# Variants of a minibinder against phosphoserine phosphatase

The target was phosphoserine phosphatase from Pseudomonadota.

Target sequence: MIIEIGIQVASEYRPDLSDVMRDRYAFAYHITIQNRSPETVTLRRRHWDITDAHGKRQTVEGAGVVGEQPRLLPGQIFEYSSSVILDAPWGEMSGRYLFEIADGSQAWAPIEPFSLKAEFTLQ

Starting binder sequence: DELVAVSDLTLEEIARLLAHGPFEGDTIRFKAKNGERTVPEASFEAMSDEYYDLVRANPEAFI

Predicted structure:
């Protein structure tokens, strides 16, 4: 089964949650997921690959997103926000979501790489 | 709308608090699974080191 899922990500540096003197750089990311398939899908798992400017790599896997496993009818949108803290002033995230289709089959939807960059010109 | 200290929040609630925008006043209000919470900014700042250790120990709850 081929599914079509639209995934958009907007990230932002959070200086209010960061501690640069201790190399703690916090970022929020805001994700919009749209089911563009004619089938109902349910988001079951997430997988994240995270790489920072020091070359440190981290993977994160878990059930659902933000404690939910949203069920999306055709055309339906689900939005959520989450956060990540890096030990470096920039990094990159990419990953995938596992969706379950109405017939019980499963398919992965990729999340295009996006940058996490601290801004130091802000007051 | 009852004020809740960060020390009384679940991991899920803390994760949702962090995903909200910056604190622009004395409090921030957010929705969690168990209802809406209002958190004073001062209680969050007082936990910064303890919070960091919590996030580091539980990455799947926050990322």
């Amino acid at each position: 089964m081929i599914i079509e899922i639209g995934i958009q990500v907007a990230s932002e540096y959070r200086p209010d949650l960061s501690d640069v003197m201790r190399d703690r750089y916090a970022f929020a990311y805001h994700i919009t997921i749209q089911n563009r398939s004619p089938e109902t899908v349910t988001l079951r798992r997430r997988h994240w690959d995270i790489t920072d400017a020091h070359g440190k790599r981290q993977t994160v896997e878990g059930a659902g997103v933000v404690g939910e496993q949203p069920r999306l009818l055709p055309g339906q949108i689900f939005e959520y926000s989450s956060s990540v803290i890096l030990d470096a002033p920039w990094g990159e995230m990419s990953g995938r979501y596992l969706f379950e289709i109405a017939d019980g089959s499963q398919a992965w939807a990729p999340i295009e790489p996006f940058s996490l960059k601290a801004e130091f010109t802000l007051q | 709308d009852e004020l809740v200290a960060v020390s009384d929040l679940t991991l899920e609630e803390i994760a949702r608090l962090l995903a909200h925008g910056p604190f622009e006043g004395d409090t921030i209000r957010f929705k969690a699974k168990n209802g809406e919470r209002t958190v004073p900014e001062a209680s969050f700042e007082a936990m910064s080191d303890e919070y960091y250790d919590l996030v580091r120990a539980n990455p799947e709850a926050f990322i």

All structures and binding outcomes reported here were computed rather than measured.

## 1. Leu18 and Val55

The first variant had phenylalanine in place of Leu18 (helix 1) and tyrosine in place of Val55 (helix 2). The original side chains touched target Leu17 and Ile85, respectively. Predicted binding was stronger, and this variant became the baseline. Phe18 kept the packing but lost a backbone hydrogen bond to target Arg14, while Tyr55 covered target Val84 and Ile85 and hydrogen-bonded to the latter's backbone. Broader nonpolar coverage probably helped.

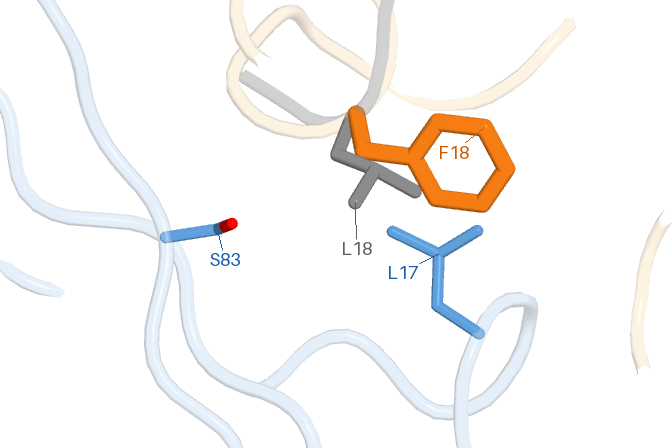
Phenylalanine (orange) in place of Leu18 (gray), with target Leu17 and Ser83 (blue). Dashes in these pictures mark polar contacts in a single prediction; the text goes by what most predictions agree on, which may be fewer bonds.

## 2. Pro22 and Asp49

Histidine was put in place of Pro22, a strand residue grazing target Arg14 and Asp16, and glutamate in place of Asp49, a helix 2 residue salt-bridged to target Arg22 and Arg24. The edits were predicted to impair binding. His22 made no lasting contact and Glu49 kept both bridges, so the contacts offered no clear explanation.

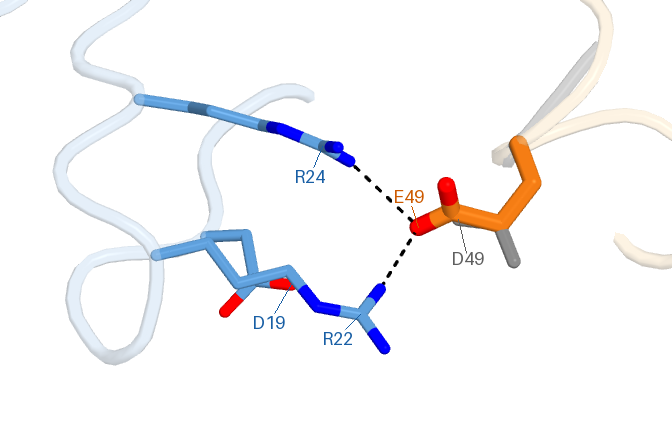
Glutamate in place of Asp49, with target Asp19, Arg22 and Arg24.

## 3. Pro22 and Asp53

This variant carried arginine in place of the lightly contacting Pro22 and glutamate in place of Asp53, which had no steady target partner. The pair was predicted to boost binding greatly and was retained. Binder Arg22 only brushed target Arg14, and Glu53 remained unengaged. However, binder Phe18 reached target Ile85, and binder Phe23 settled against target Asp16 and Leu17. This indirect packing apparently outweighed binder Arg16's lost bonds to target Val66 and Glu68.

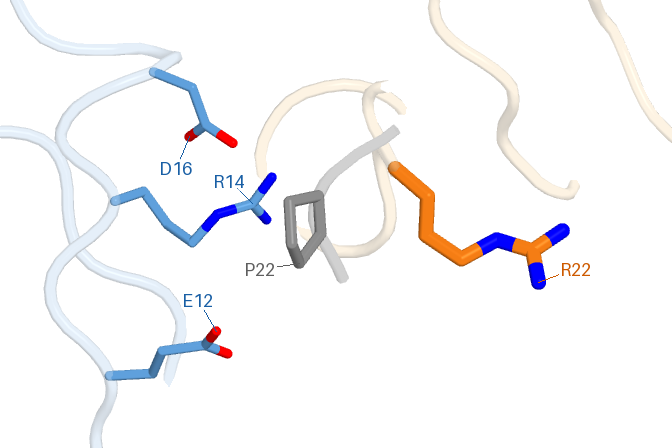
Arginine in place of Pro22, with target Glu12, Arg14 and Asp16.

## 4. Phe23 and Tyr52

The edits were tyrosine in place of Phe23, which lay against target Asp16 and Leu17, and tryptophan in place of Tyr52, which contacted target Arg24, Ile85 and Asp87. Predicted binding was much weaker. Tyr23 traded its packing for a hydrogen bond to target Asp16, while Trp52 still packed but lost the hydrogen bond to target Asp87. Either loss could have been responsible.

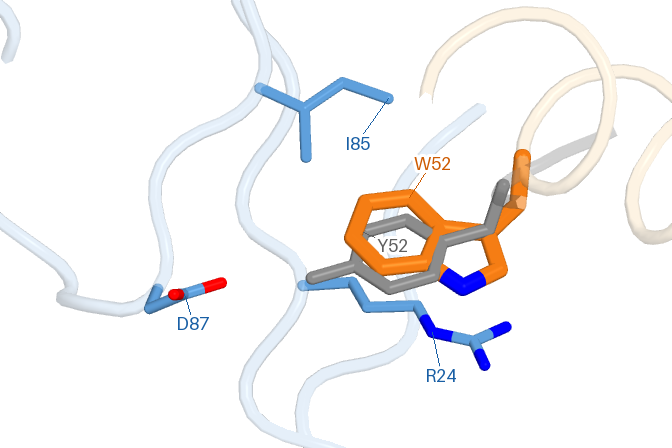
Tryptophan in place of Tyr52, with target Arg24, Ile85 and Asp87.

## 5. Lys33 and Ile63

Two loop edits placed methionine in place of Lys33, which skimmed target Val66 and Gly67, and arginine in place of Ile63, which nestled among target Trp48, Ile50, Val60 and Val84. By the model, the variant was far less likely to bind. No reliable pose emerged, plausibly because that hydrophobic pocket could not accommodate a charge.

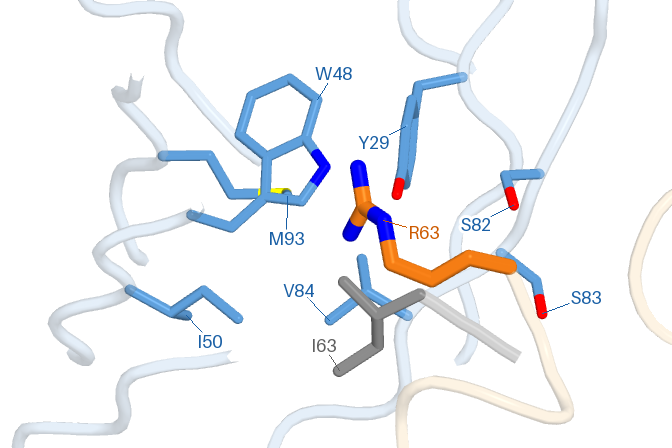
Arginine in place of Ile63, overlaid on the baseline pose, with target residues including Trp48, Ile50 and Val84.

## 6. Phe62 and Ile63

The C-terminal loop received leucine in place of Phe62, whose backbone bonded to target Ser82 and Ser83, and valine in place of the pocket residue Ile63. These edits were predicted to destabilize the complex severely. The binder could not be placed with confidence, suggesting that this loop needed particular side-chain shapes as well as hydrophobicity.

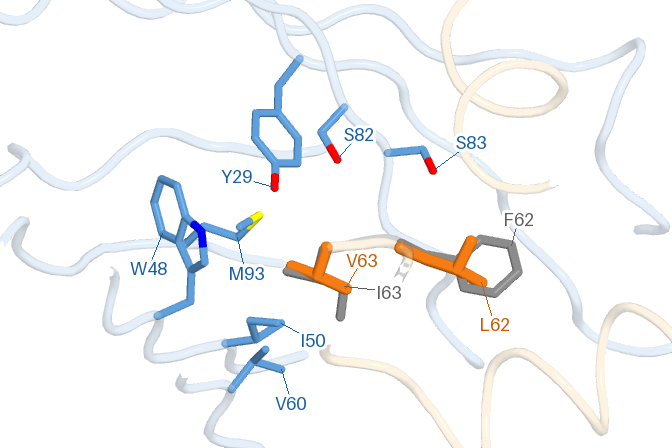
Valine in place of Ile63 and leucine in place of Phe62, with target residues including Trp48, Val60 and Ser83.

## 7. Phe44 and Glu60

Leucine was introduced in place of both Phe44, which touched target Leu17 from helix 2, and Glu60, whose loop backbone bonded to target Arg46. The combination was predicted to diminish binding sharply. Leu60 kept that bond, but the pose shifted and neither Leu44 nor Phe23 packed against target Leu17. The smaller side chain at position 44 may have disrupted an aromatic cluster there.

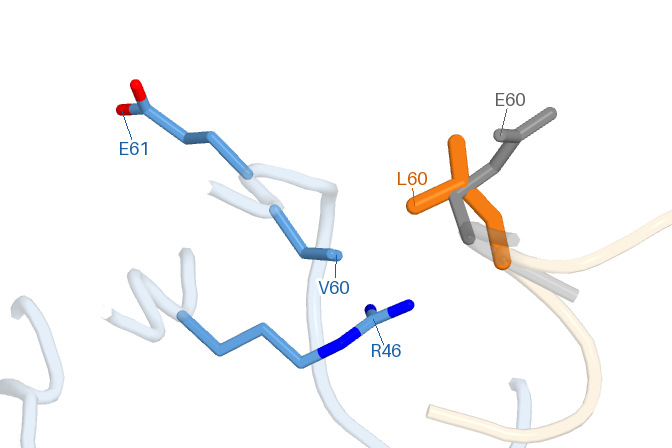
Leucine in place of Glu60, with target Arg46, Val60 and Glu61.

## 8. Lys33 and Asp49

Threonine stood in place of the peripheral Lys33, and leucine in place of Asp49, the partner of target Arg22 and Arg24. Predicted binding was far weaker, with no dependable pose. Leucine cannot form salt bridges, a likely cost beside two arginines, although the edits were not separated.

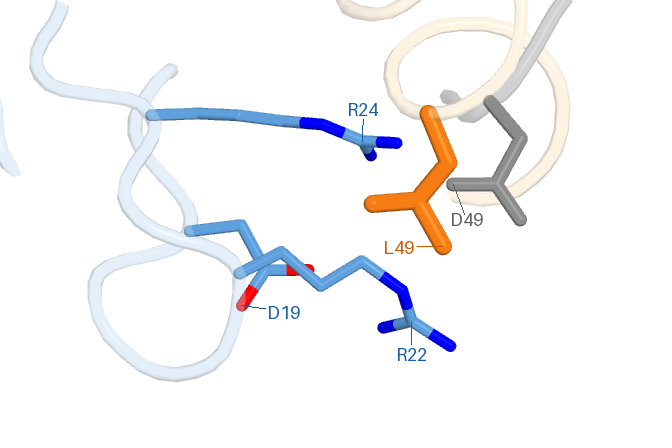
Leucine in place of Asp49, overlaid on the baseline pose, with target Asp19, Arg22 and Arg24.

## 9. Tyr52 and Phe62

This variant had glutamate in place of Tyr52, which contacted target Arg24, Ile85 and Asp87, and serine in place of Phe62, beside target Ser82 and Ser83. The model rated it much less likely to bind and left its position uncertain. Removing two aromatic rings probably cost packing, and target Asp87 may have repelled the new carboxylate.

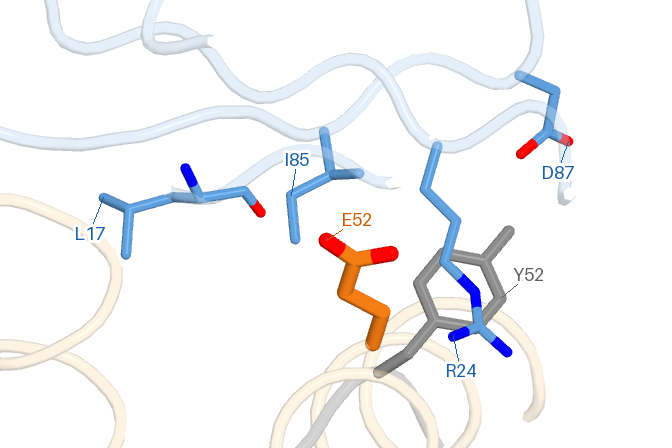
Glutamate in place of Tyr52, overlaid on the baseline pose, with target Leu17, Arg24, Ile85 and Asp87.

## 10. Arg16 and Phe23

Valine went in place of Arg16, which grazed target Val66 from helix 1, and arginine in place of Phe23, which covered target Asp16 and Leu17. Together they were predicted to impair binding heavily. Val16 packed against target Val66, but Arg23 found no stable partner and binder Phe18 left target Ile85. The new contact apparently could not offset the lost aromatic packing.

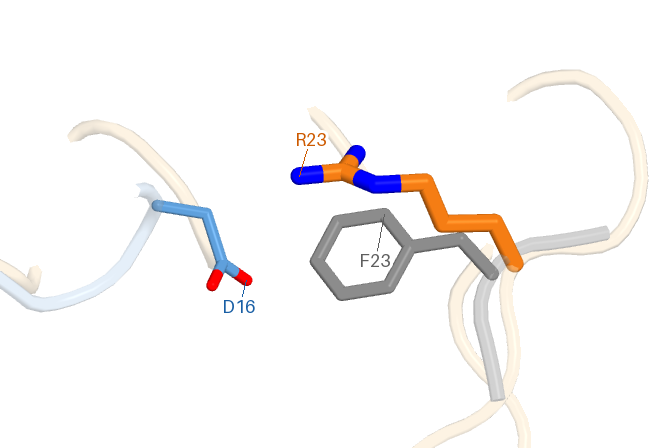
Arginine in place of Phe23, with target Asp16 and the baseline binder overlaid on the new pose.

## 11. Ser48 and Tyr55

Helix 2 received lysine in place of Ser48, which scarcely reached target Arg24, and phenylalanine in place of Tyr55, which covered target Val84 and Ile85. The edits were predicted to stabilize the complex and entered the baseline. Lys48 formed a salt bridge with target Asp19, a plausible source of the gain, and binder Phe18 and Tyr52 extended their packing. Phe55 kept its nonpolar contacts, suggesting that tyrosine's hydrogen bond had been dispensable.

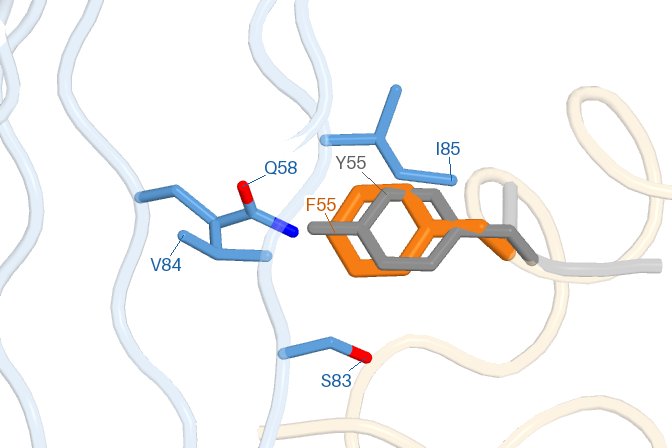
Phenylalanine in place of Tyr55, with target Gln58, Ser83, Val84 and Ile85.

## 12. Phe18 and Ile63

Methionine was tested in place of Phe18, which touched target Leu17, Ala26 and Ile85, alongside phenylalanine in place of Ile63 in the hydrophobic pocket. Predicted binding was much weaker, and the pose was unresolved. A ring may have crowded the pocket, or flexible methionine may have packed less well at position 18.

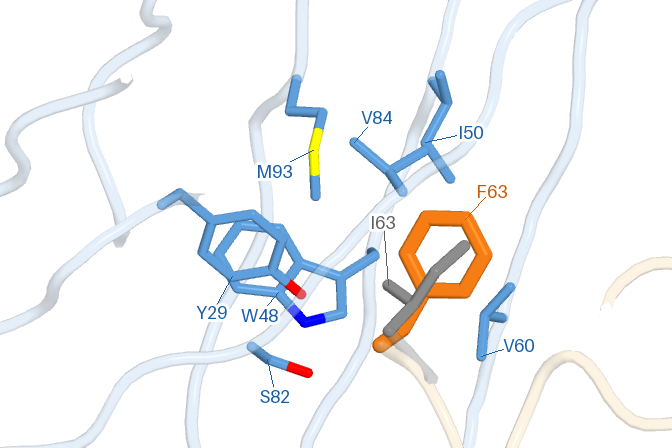
Phenylalanine in place of Ile63, with target residues including Trp48, Ile50, Val60 and Val84.

## 13. Ala19 and Phe55

The edits were leucine in place of Ala19, which sat against target Ser81 and Ser82, and valine in place of Phe55, over target Val84 and Ile85. They were predicted to diminish binding greatly. Leu19 still met both serines, but Val55 lost target Val84, and binder Phe18 lost target Ala26 and Ile85. Extra bulk on helix 1, shorter reach from helix 2, or both may have loosened the packing.

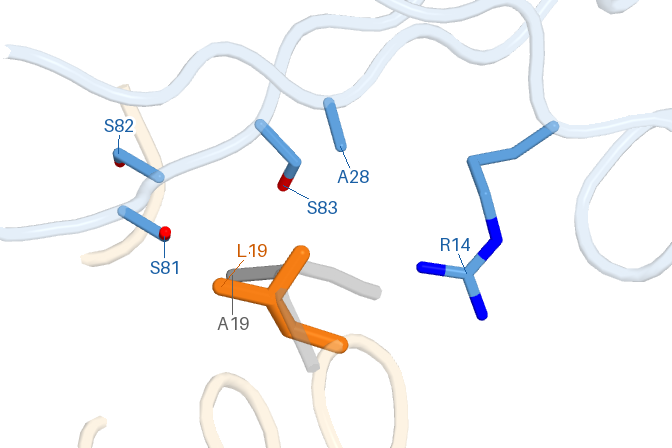
Leucine in place of Ala19, with target Arg14, Ala28, Ser81, Ser82 and Ser83.

## 14. Leu11 and Arg56

Lysine was put in place of both Leu11 and Arg56, helical residues without persistent target contacts. The variant was far less likely to bind, by the model, and had no trustworthy pose. Interface contacts did not explain this, although a charge at position 11 might have disturbed the binder's own fold.

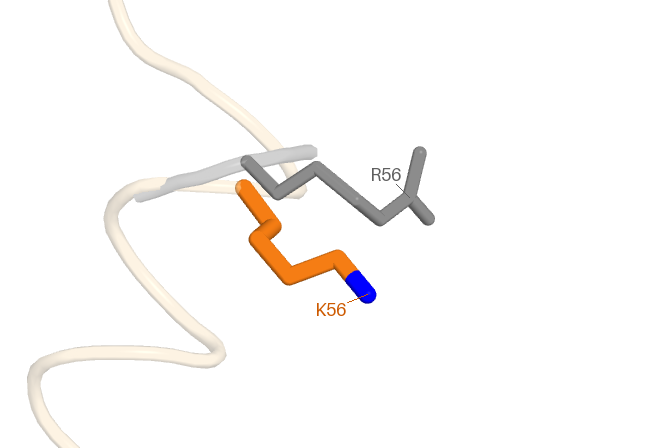
Lysine in place of Arg56, with no target residue close enough to draw.

## 15. Phe55 and Phe62

This variant combined valine in place of Phe55, over target Val84 and Ile85, with alanine in place of Phe62, whose backbone paired with target Ser83. It was predicted to destabilize the complex strongly. Val55 retained only target Ile85, and Ala62 disengaged. The ring at position 62 may have held the loop in register for backbone bonding.

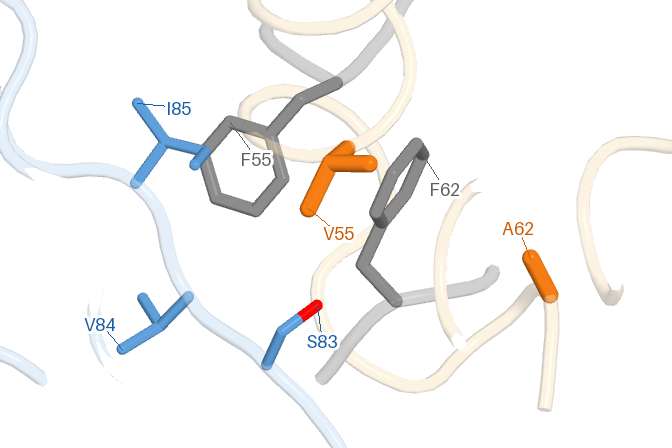
Valine in place of Phe55 and alanine in place of Phe62, with target Ser83, Val84 and Ile85.

## 16. Phe23 and Lys33

Lysine stood in place of Phe23, which rested on target Asp16 and Leu17, and glutamine in place of Lys33, by then without a steady partner. Predicted binding was far weaker. Lys23 made no lasting contact, Gln33 merely brushed target Gly67, and binder Phe18 lost some packing. A positive charge near target Asp16 seemed a poor substitute for the ring.

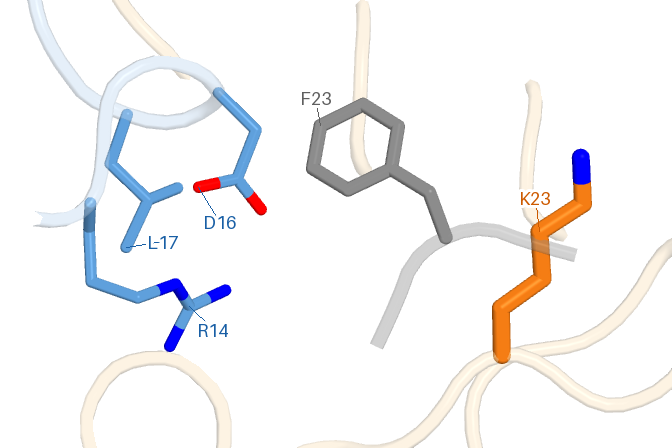
Lysine in place of Phe23, with target Arg14, Asp16 and Leu17.

## 17. Tyr52 and Phe62

Isoleucine went in place of Tyr52, which in this baseline hydrogen-bonded to the backbone of target Leu17, Ser18 and Asp19, and serine in place of Phe62, the partner of target Ser83. The pair was predicted to impair binding severely, leaving no reliable pose. Isoleucine's lack of a hydroxyl probably mattered, though the loop edit could also have contributed.

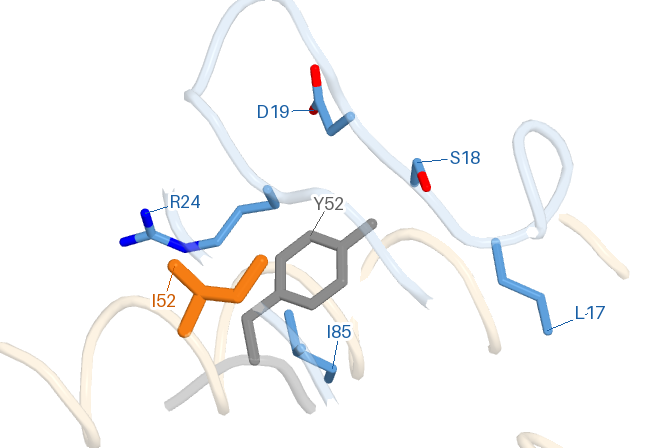
Isoleucine in place of Tyr52, overlaid on the baseline pose, with target Leu17, Ser18, Asp19, Arg24 and Ile85.

## 18. Gly21 and Tyr51

The variant carried proline in place of Gly21, whose loop backbone bonded to target Arg14, and phenylalanine in place of Tyr51, an unengaged helix 2 residue. By the model, it was much less likely to bind. Pro21 touched target Arg14 without the hydrogen bond, and Phe51 reached target Ile85, but binder Phe18 and Phe23 lost contacts. Proline's restricted backbone may have displaced these neighbors.

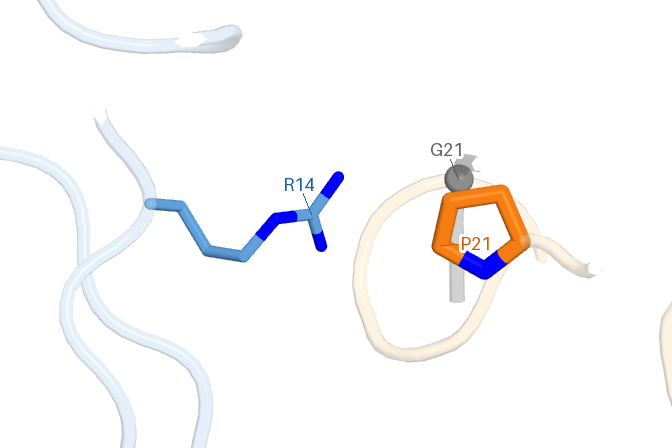
Proline in place of Gly21, with target Arg14.

## 19. Arg22 and Glu60

Aspartate was introduced in place of binder Arg22, which grazed target Arg14, and tryptophan in place of Glu60, whose backbone bonded to target Arg46. Predicted binding was essentially unchanged, and the baseline was kept. Asp22 had no steady partner and Trp60 preserved the backbone bond, suggesting that neither side chain contributed much directly.

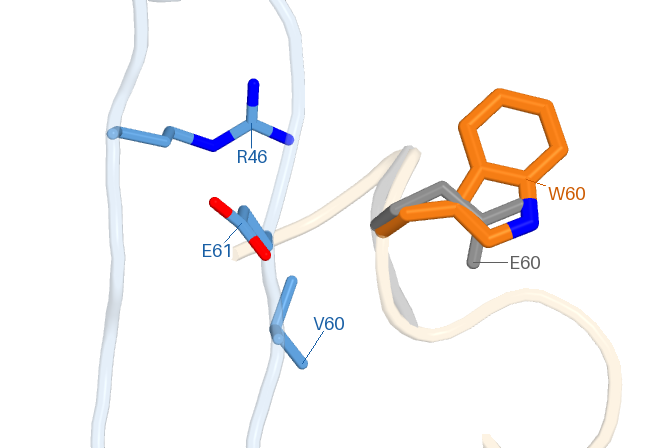
Tryptophan in place of Glu60, with target Arg46, Val60 and Glu61.

## Final design and target preferences

The best design was variant 11, with Phe18, Arg22, Lys48, Glu53 and Phe55. Its predicted binding was far stronger than that of the starting binder.

Final sequence: DELVAVSDLTLEEIARLFAHGRFEGDTIRFKAKNGERTVPEASFEAMKDEYYELFRANPEAFI

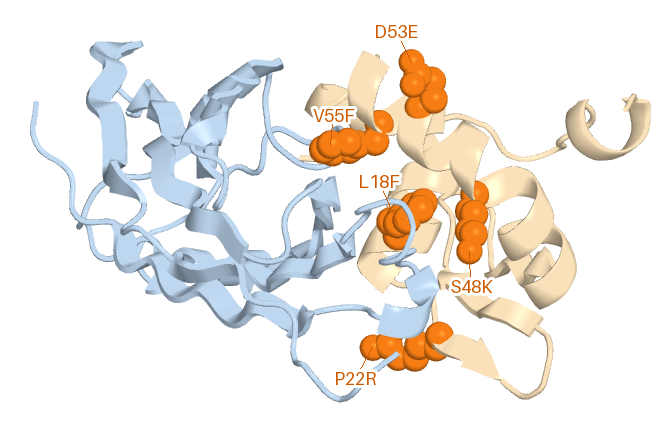
The final complex, with the target pale blue, the binder pale orange and side chains differing from the start as orange spheres.

The predictions favored phenylalanines at binder positions 18, 23 and 44 around target Leu17, an aromatic ring at 55 over target Val84 and Ile85, and tyrosine at 52 for both packing and hydrogen bonding. At the binder's C terminus, they favored Phe62 beside target Ser83 and Ile63 in the pocket lined by target Trp48. Binder Lys48 and Asp49 supplied complementary charges for target Asp19 and Arg22, respectively, while small residues suited binder positions 19 and 21. Positions 22 and 60 accepted some very different side chains.

Because the edits came in pairs, these individual preferences remained inferences. The predictions argued against shrinking or charging the contacting aromatics, resizing or charging Ile63, removing the acid at 49, and adding bulk or rigidity at 19 and 21.